User: Which surface of Hathewaya histolytica collagenase does this nanobody cover?

Target: GGTISNNKAPIAKVTGPSTGAVGRNIEFSGKDSKDEDGKIVSYDWDFGDGATSRGKNSVHAYKKAGTYNVTLKVTDDKGATATESFTIEIKN

Starting nanobody: QVQLQESGGGLVQAGGSLRLSCAASGNTDALKNAGWYRQAPGKEREFVAAIFSDDDTVYADSVKGRFTISRDNAKNTVYLQMNSLKPEDTAVYYCASIYSGYWGQGTQVTVSS

Structure prediction before any mutation:
């Protein structure tokens, strides 16, 4: 996970498939991320292939087969962050 | 496609005020959950202020009491009133839709000492 400070740290939560196909759009969601004492004010995605995106939901297509580490970083209104990573396997 | 356009930046002396505007175009709810962010040279982007669909507002600690975010739904526009500006507020300011991931091109604010 990410950096946690006291009881105001956010929780990053990634929803998405564990497998996909080259060239096909894959949807990822941070909709279950939360901050009990504050507000999440940014969502930053890293898809593990050099591409990034912003927003609670994201769509990405991979150009090569392989295993990729997808990371969501959420930031709250106090600057505290959290991350969750998860692996997707992309096949031809 | 949603486009966000910031305006109102410029050069101002410390202690002065500026009002930034962010107008959204396209048929969208992009500014229902809107935020202002800033990035100074050599620094990471940081959160400044947000307004949510229930009109709740949140501010970074560094700007509380000096900056006010507001929204005009009829104009599809979000504002950032910046008072008591400090040289540390110098940055490019970006407007964004928090959940949809749309971002403006940014407007420069420079606060001289």
């Amino acid at each position: 996970g990410g950096t946690i400070s006291n009881n105001k740290a956010p929780i990053a939560k990634v929803t998405g498939p564990s497998t996909g196909a080259v060239g096909r759009n894959i949807e990822f969601s941070g909709k279950d991320s939360k901050d009990e004492d504050g507000k999440i004010v940014s969502y930053d995605w890293d898809f593990g292939d050099g591409a990034t995106s912003r927003g609670k939901n994201s769509v990405h297509a991979y150009k090569k087969a392989g295993t990729y580490n997808v990371t969501l970083k959420v930031t709250d209104d106090k600057g505290a962050t959290a991350t969750e990573s998860f692996t997707i396997e992309i096949k031809n | 496609q949603v486009q966000l356009q910031e305006s109102g930046g410029g050069l101002v002396q410390a202690g002065g005020s500026l009002r930034l505007s962010c107008a959204a175009s396209g048929n969208t709810d992009a500014l229902k959950n809107a935020g202002w962010y800033r990035q100074a040279p050599g620094k990471e982007r940081e959160f400044v202020a947000a307004i949510f669909s229930d009109d709740d507002t949140v501010y970074a600690d560094s700007v509380k009491g000096r900056f006010t975010i507001s929204r005009d739904n009829a104009k599809n526009t979000v504002y950032l009133q910046m008072n008591s500006l400090k040289p540390e507020d110098t940055a490019v300011y970006y407007c964004a839709s928090i959940y949809s991931g749309y971002w403006g091109q940014g407007t420069q604010v420079t606060v001289s000492s």

Reply: It covers strands and adjoining loops around target residues K39 to D44, R54 to K56, and D77. The binder's Y37, F47 and I98 gather around V41, while its F52, D56 and V58 meet K39. Numbering is sequential along each chain, not by an antibody scheme. All structures and effects here are computed predictions about the interface, not measurements.

User: What happens in the first step, with V58P in the binder's CDR2 loop and G101P in CDR3?

Reply: Predicted binding is stronger, and this becomes the working design. P58 still rests against target D77 but leaves K39, while P101 only grazes target S53 and R54. Elsewhere, binder F52 gains contact with V41, and binder D54 forms a salt bridge with K39. The prolines may stiffen their loops helpfully, though neither can be credited alone.

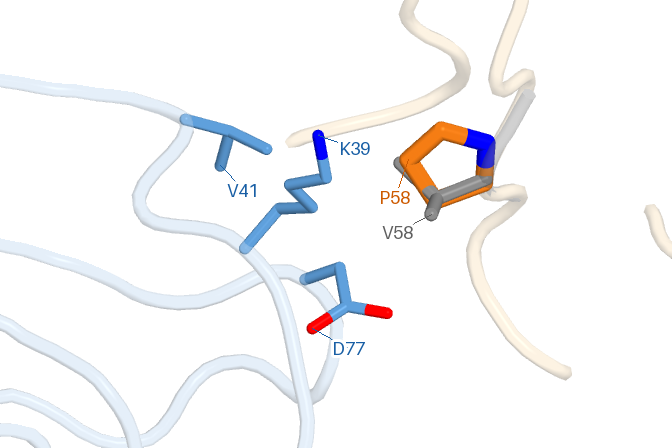
V58P, with the old side chain gray, the new one orange, and target K39, V41 and D77 blue. Only one of the repeated predictions is pictured each time, with dashes for its possible hydrogen bonds; the text follows the consensus of the predictions, so the two can differ.

User: What about I98L and Y99E in CDR3?

Reply: Computed binding drops sharply, so both are discarded. I98 lay against target V41 and Y43, and Y99 against Y43 and K56. The variant has no reliable pose, so lost packing is only a possible cause.

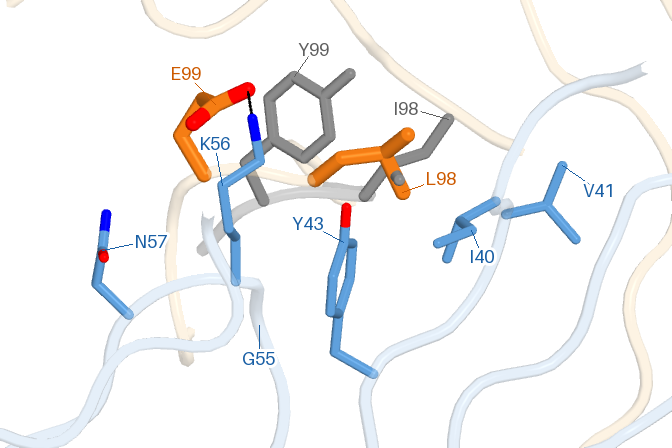
I98L and Y99E beside target I40, V41, Y43, G55, K56 and N57.

User: And P58E with S97V in CDR3?

Reply: The pair is predicted to impair binding severely. No dependable complex emerges, but glutamate might repel target D77, and valine might disturb the backbone hydrogen bond from S97 to target R54.

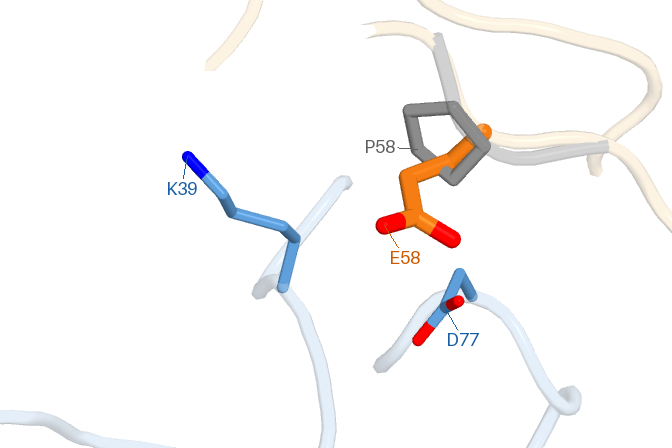
P58E laid onto the earlier pose, near target K39 and D77.

User: How do D56Y in CDR2 and S97I fare?

Reply: Predicted binding is far weaker, and the binder's placement is uncertain. Tyrosine cannot reproduce the salt bridge from D56 to target K39, although a branched residue at 97 could also be responsible.

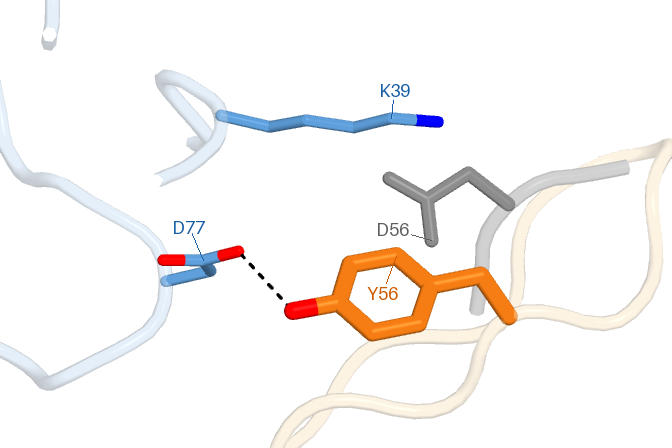
D56Y with target K39 and D77.

User: What do Y59H in CDR2 and Y102W in CDR3 do?

Reply: They are predicted to be neutral and are not kept. Before and after, position 59 only brushes target D77 and position 102 target R54, suggesting little is at stake in these ring swaps.

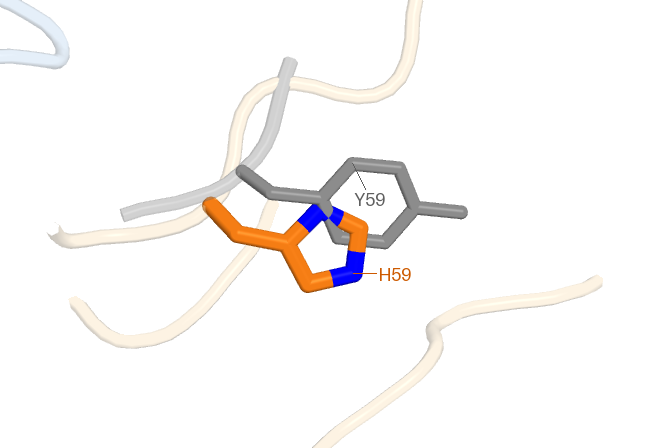
Y59H, with no target residue close enough to draw.

User: What about P58H and Y99I?

Reply: They are predicted to diminish binding greatly. Both rings that rested on the target, P58 on D77 and Y99 on Y43 and K56, are replaced, and the new contacts cannot be assigned.

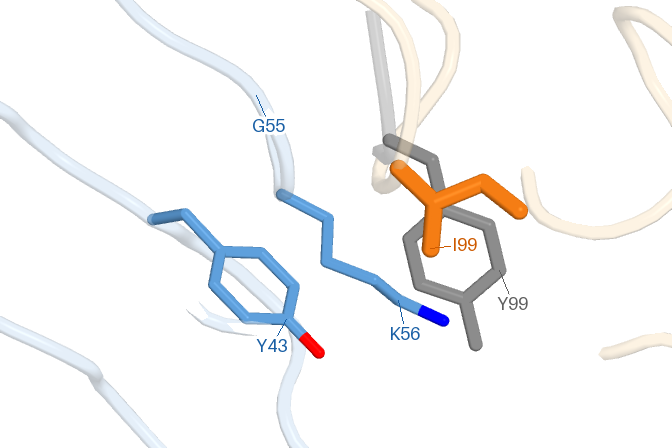
Y99I near target Y43, G55 and K56.

User: And I98L with S100R, both in CDR3?

Reply: Computed binding falls steeply, leaving no trustworthy pose. S100 skimmed target R54 and G55, so arginine could bring like charges together. Leucine may also fit poorly where isoleucine met target V41 and Y43.

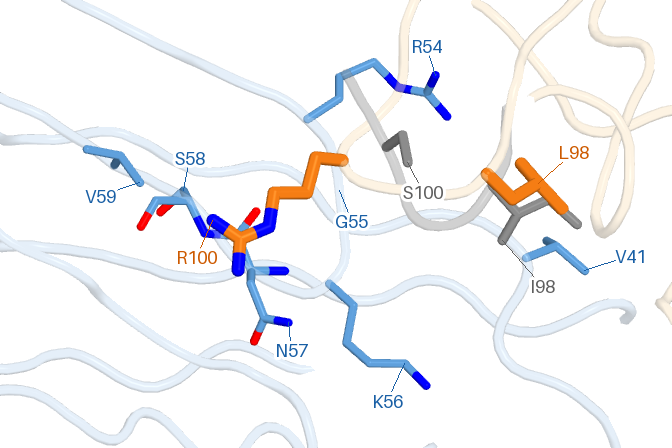
I98L and S100R laid onto the earlier pose, near target V41 and R54 through V59.

User: What follows from A50S in CDR2 and Y102M?

Reply: This step is predicted to be strongly deleterious, with no settled pose. A50 had only glancing contact with target V41, as did Y102 with R54, so the contacts do not explain the loss.

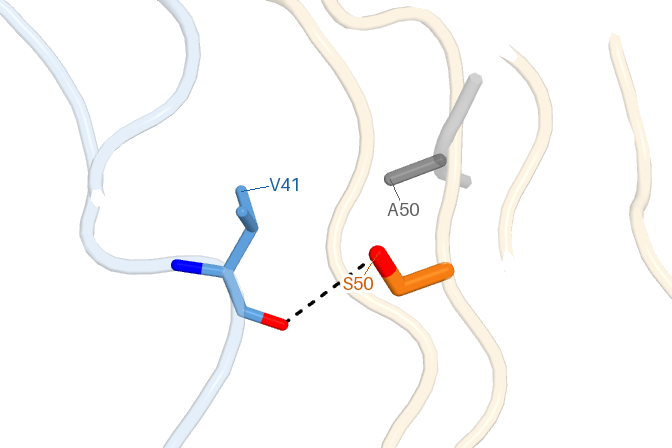
A50S beside target V41.

User: How about Y59I and I98V?

Reply: Predicted binding is essentially unchanged, and the working design stays. The shorter valine holds target V41 but loses Y43, suggesting that contact is dispensable here. Position 59 still just grazes target D77.

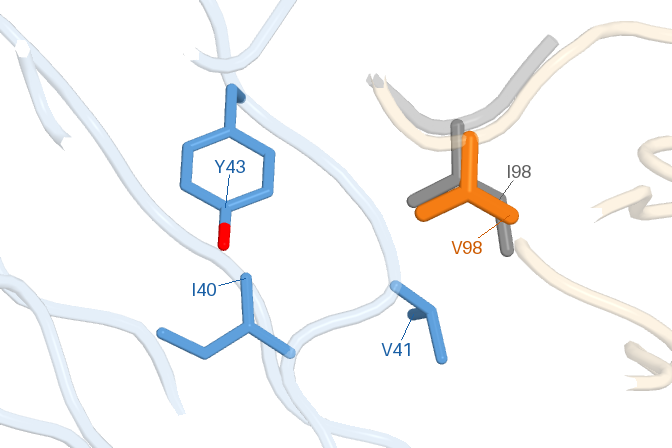
I98V with target I40, V41 and Y43.

User: And if I98V comes with F52Q in CDR2?

Reply: Predicted binding is much weaker, and the pose is unresolved. Since I98V is tolerated in the previous step, suspicion falls on exchanging the F52 ring, which covered target K39 and V41, for a polar amide.

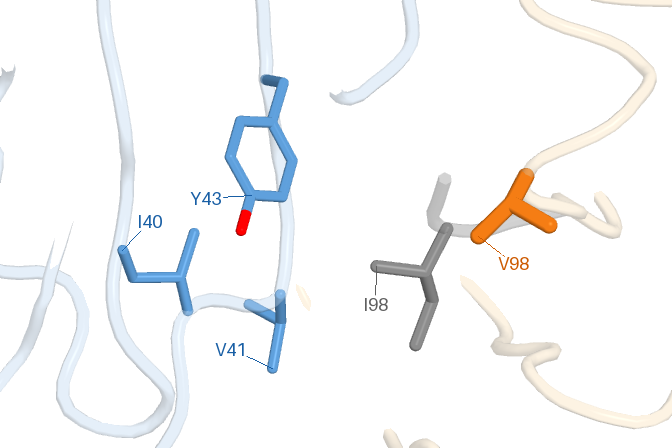
I98V laid onto the earlier pose, near target I40, V41 and Y43.

User: What about F52W with Y102E?

Reply: Computed binding goes far down. The new contacts are unknown, but tryptophan may be too bulky against target K39 and V41. Losing the ring at 102 could matter too.

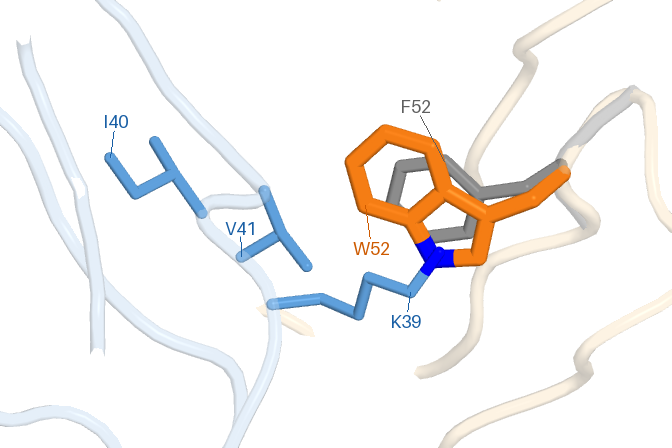
F52W laid onto the earlier pose, beside target K39, I40 and V41.

User: And F52W with Y99K?

Reply: These mutations are predicted to impair binding heavily, again without a credible pose. Besides the larger ring at 52, they put a positive charge where Y99 lay against target K56, which may repel it.

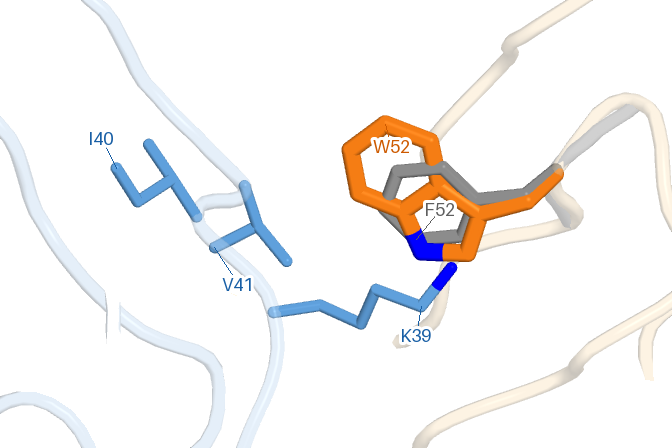
F52W overlaid on the earlier pose, with target K39, I40 and V41.

User: What do D56E and Y59M do in CDR2?

Reply: They are predicted to diminish binding sharply, and the binder cannot be placed reliably. Glutamate keeps the charge that paired D56 with target K39, so its extra length may be the problem, though methionine at 59 is not excluded.

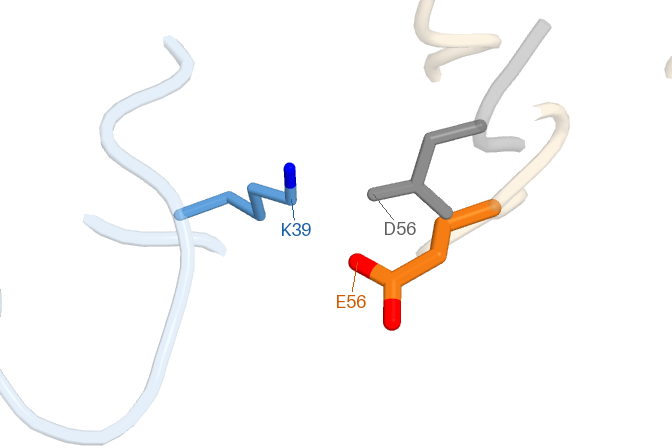
D56E beside target K39.

User: How do Y99F and Y102R fare?

Reply: Predicted binding is far weaker, with no clear pose. Phenylalanine could in principle preserve the packing on target Y43 and K56. The missing hydroxyl may matter, or arginine may be unwelcome near target R54.

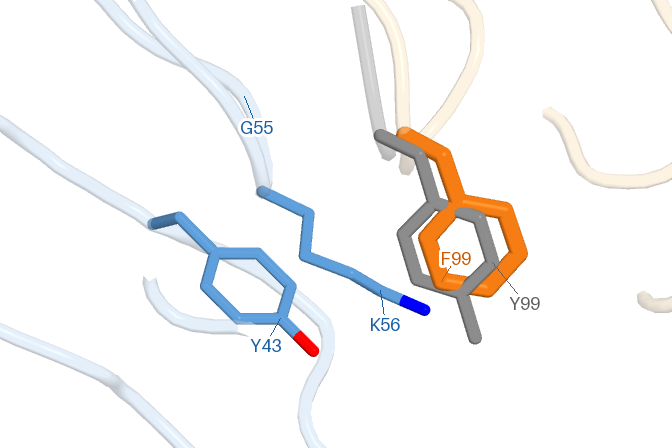
Y99F near target Y43, G55 and K56.

User: What about D54E in CDR2 with Y99D?

Reply: Together they are predicted to boost binding greatly, giving a new working design. D99 gives up the tyrosine's contact with target Y43, keeps its packing and backbone hydrogen bond with K56, and adds a salt bridge to K56 and backbone hydrogen bonds with N57. Binder I98 leaves V41 and pairs its backbone with K56 too.

Meanwhile, E54 loses the salt bridge to target K39. The gain therefore probably comes from CDR3 pairing more closely with the target's backbone, although neither mutation appears alone.

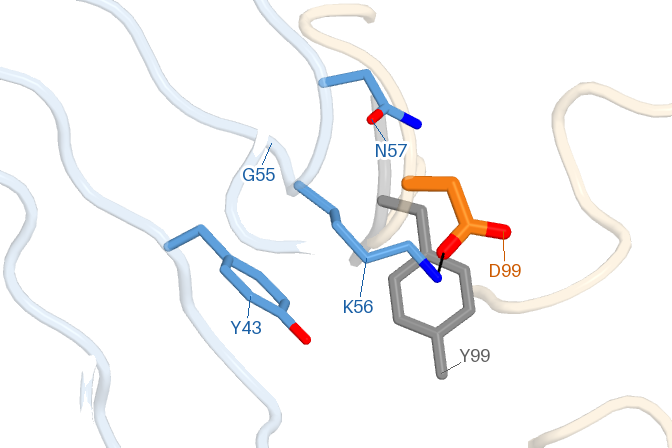
Y99D with target Y43, G55, K56 and N57.

User: From there, what do S97N and S100T do?

Reply: Computed binding goes down a long way. Each new residue makes a backbone hydrogen bond to target R54, where the serines had at most light contact with the target. These added bonds do not explain the decline.

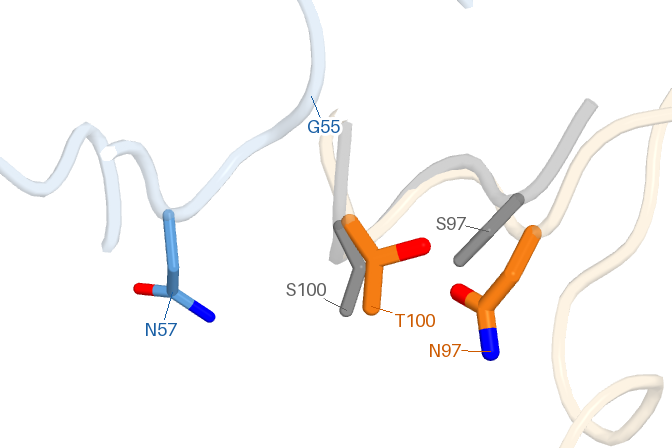
S100T and S97N near target G55 and N57.

User: And Y59W with D99N?

Reply: The pair is predicted to be highly deleterious. Asparagine retains the backbone bonds to target K56 and N57 but loses the salt bridge, which suggests that the charge matters. However, binder D56 also stops packing against target K39, and W59, though still only brushing D77, may contribute.

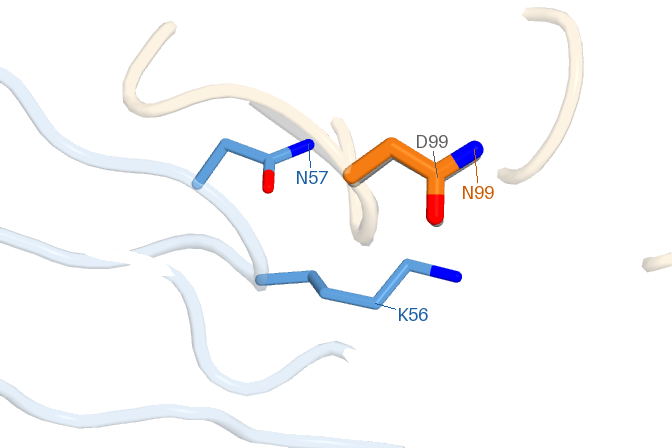
D99N beside target K56 and N57.

User: What about P58E and P101L?

Reply: Predicted binding is much weaker, and no convincing complex forms. P58 rested on target D77, and P101 skirted the stretch around R54. Removing both prolines may loosen the loops, while glutamate again risks repelling D77.

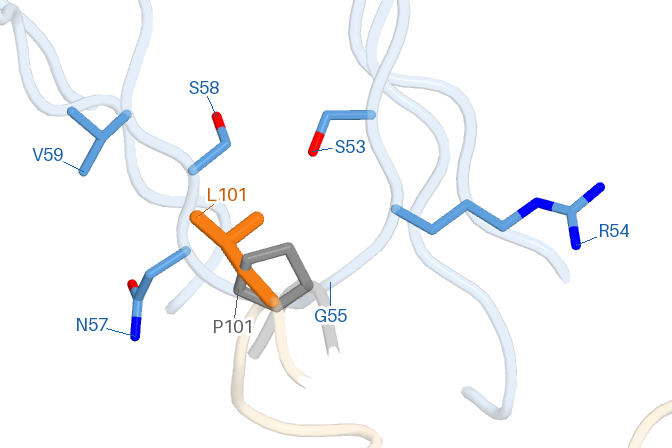
P101L laid onto the earlier pose, near target S53, R54, G55 and N57.

User: And P58I with D99F?

Reply: They are predicted to impair binding severely, leaving the pose undetermined. Phenylalanine cannot form the salt bridge to target K56, and isoleucine lacks proline's backbone constraint beside target D77. Either could contribute.

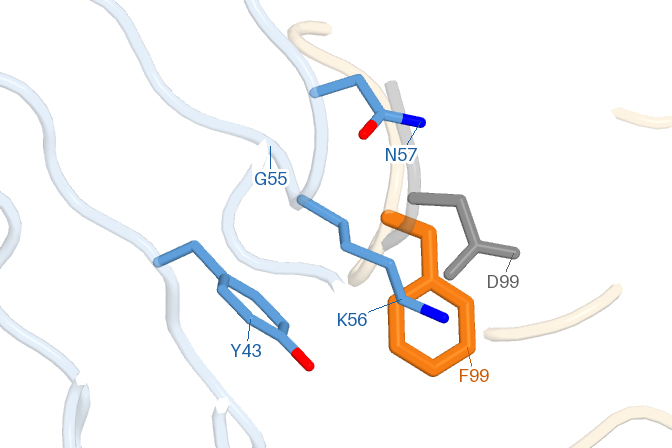
D99F with target Y43, G55, K56 and N57.

User: Which design comes out best overall?

Reply: The one carrying D54E, V58P, Y99D and G101P. Its interface is confidently modelled, and its predicted binding is far stronger than the starting nanobody's.

Final sequence: QVQLQESGGGLVQAGGSLRLSCAASGNTDALKNAGWYRQAPGKEREFVAAIFSEDDTPYADSVKGRFTISRDNAKNTVYLQMNSLKPEDTAVYYCASIDSPYWGQGTQVTVSS

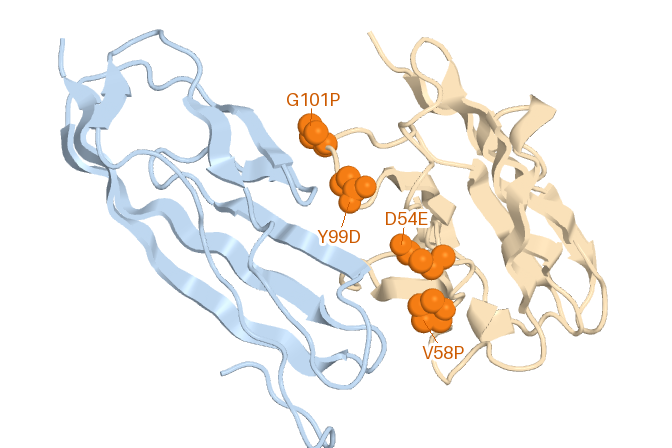
The final complex, with the target pale blue, the binder pale orange and the mutated side chains as orange spheres.

User: So what does this target want from a binder?

Reply: The predictions favor a CDR3 whose backbone at 98 and 99 pairs with target K56 and N57, with aspartate at 99 adding a salt bridge. Charge alone may not suffice, since glutamate there, alongside I98L, fares badly. They also favor F52 against target K39 and V41, D56 beside K39, a beta-branched hydrophobic residue at 98, and prolines at 58 and 101.

The unmutated framework supplies the rest: Y37 hydrogen-bonds to the backbone of target V41, F47 covers V41 and D77, R45 pairs with D44, and W103 lies against R54.

Because the mutations come in pairs, the cautions are tentative. The predictions disfavor a polar or larger residue at binder position 52, replacing the serines at 97 and 100, a nonaromatic residue at 102, an acid facing target D77, and added positive charge near target R54 and K56.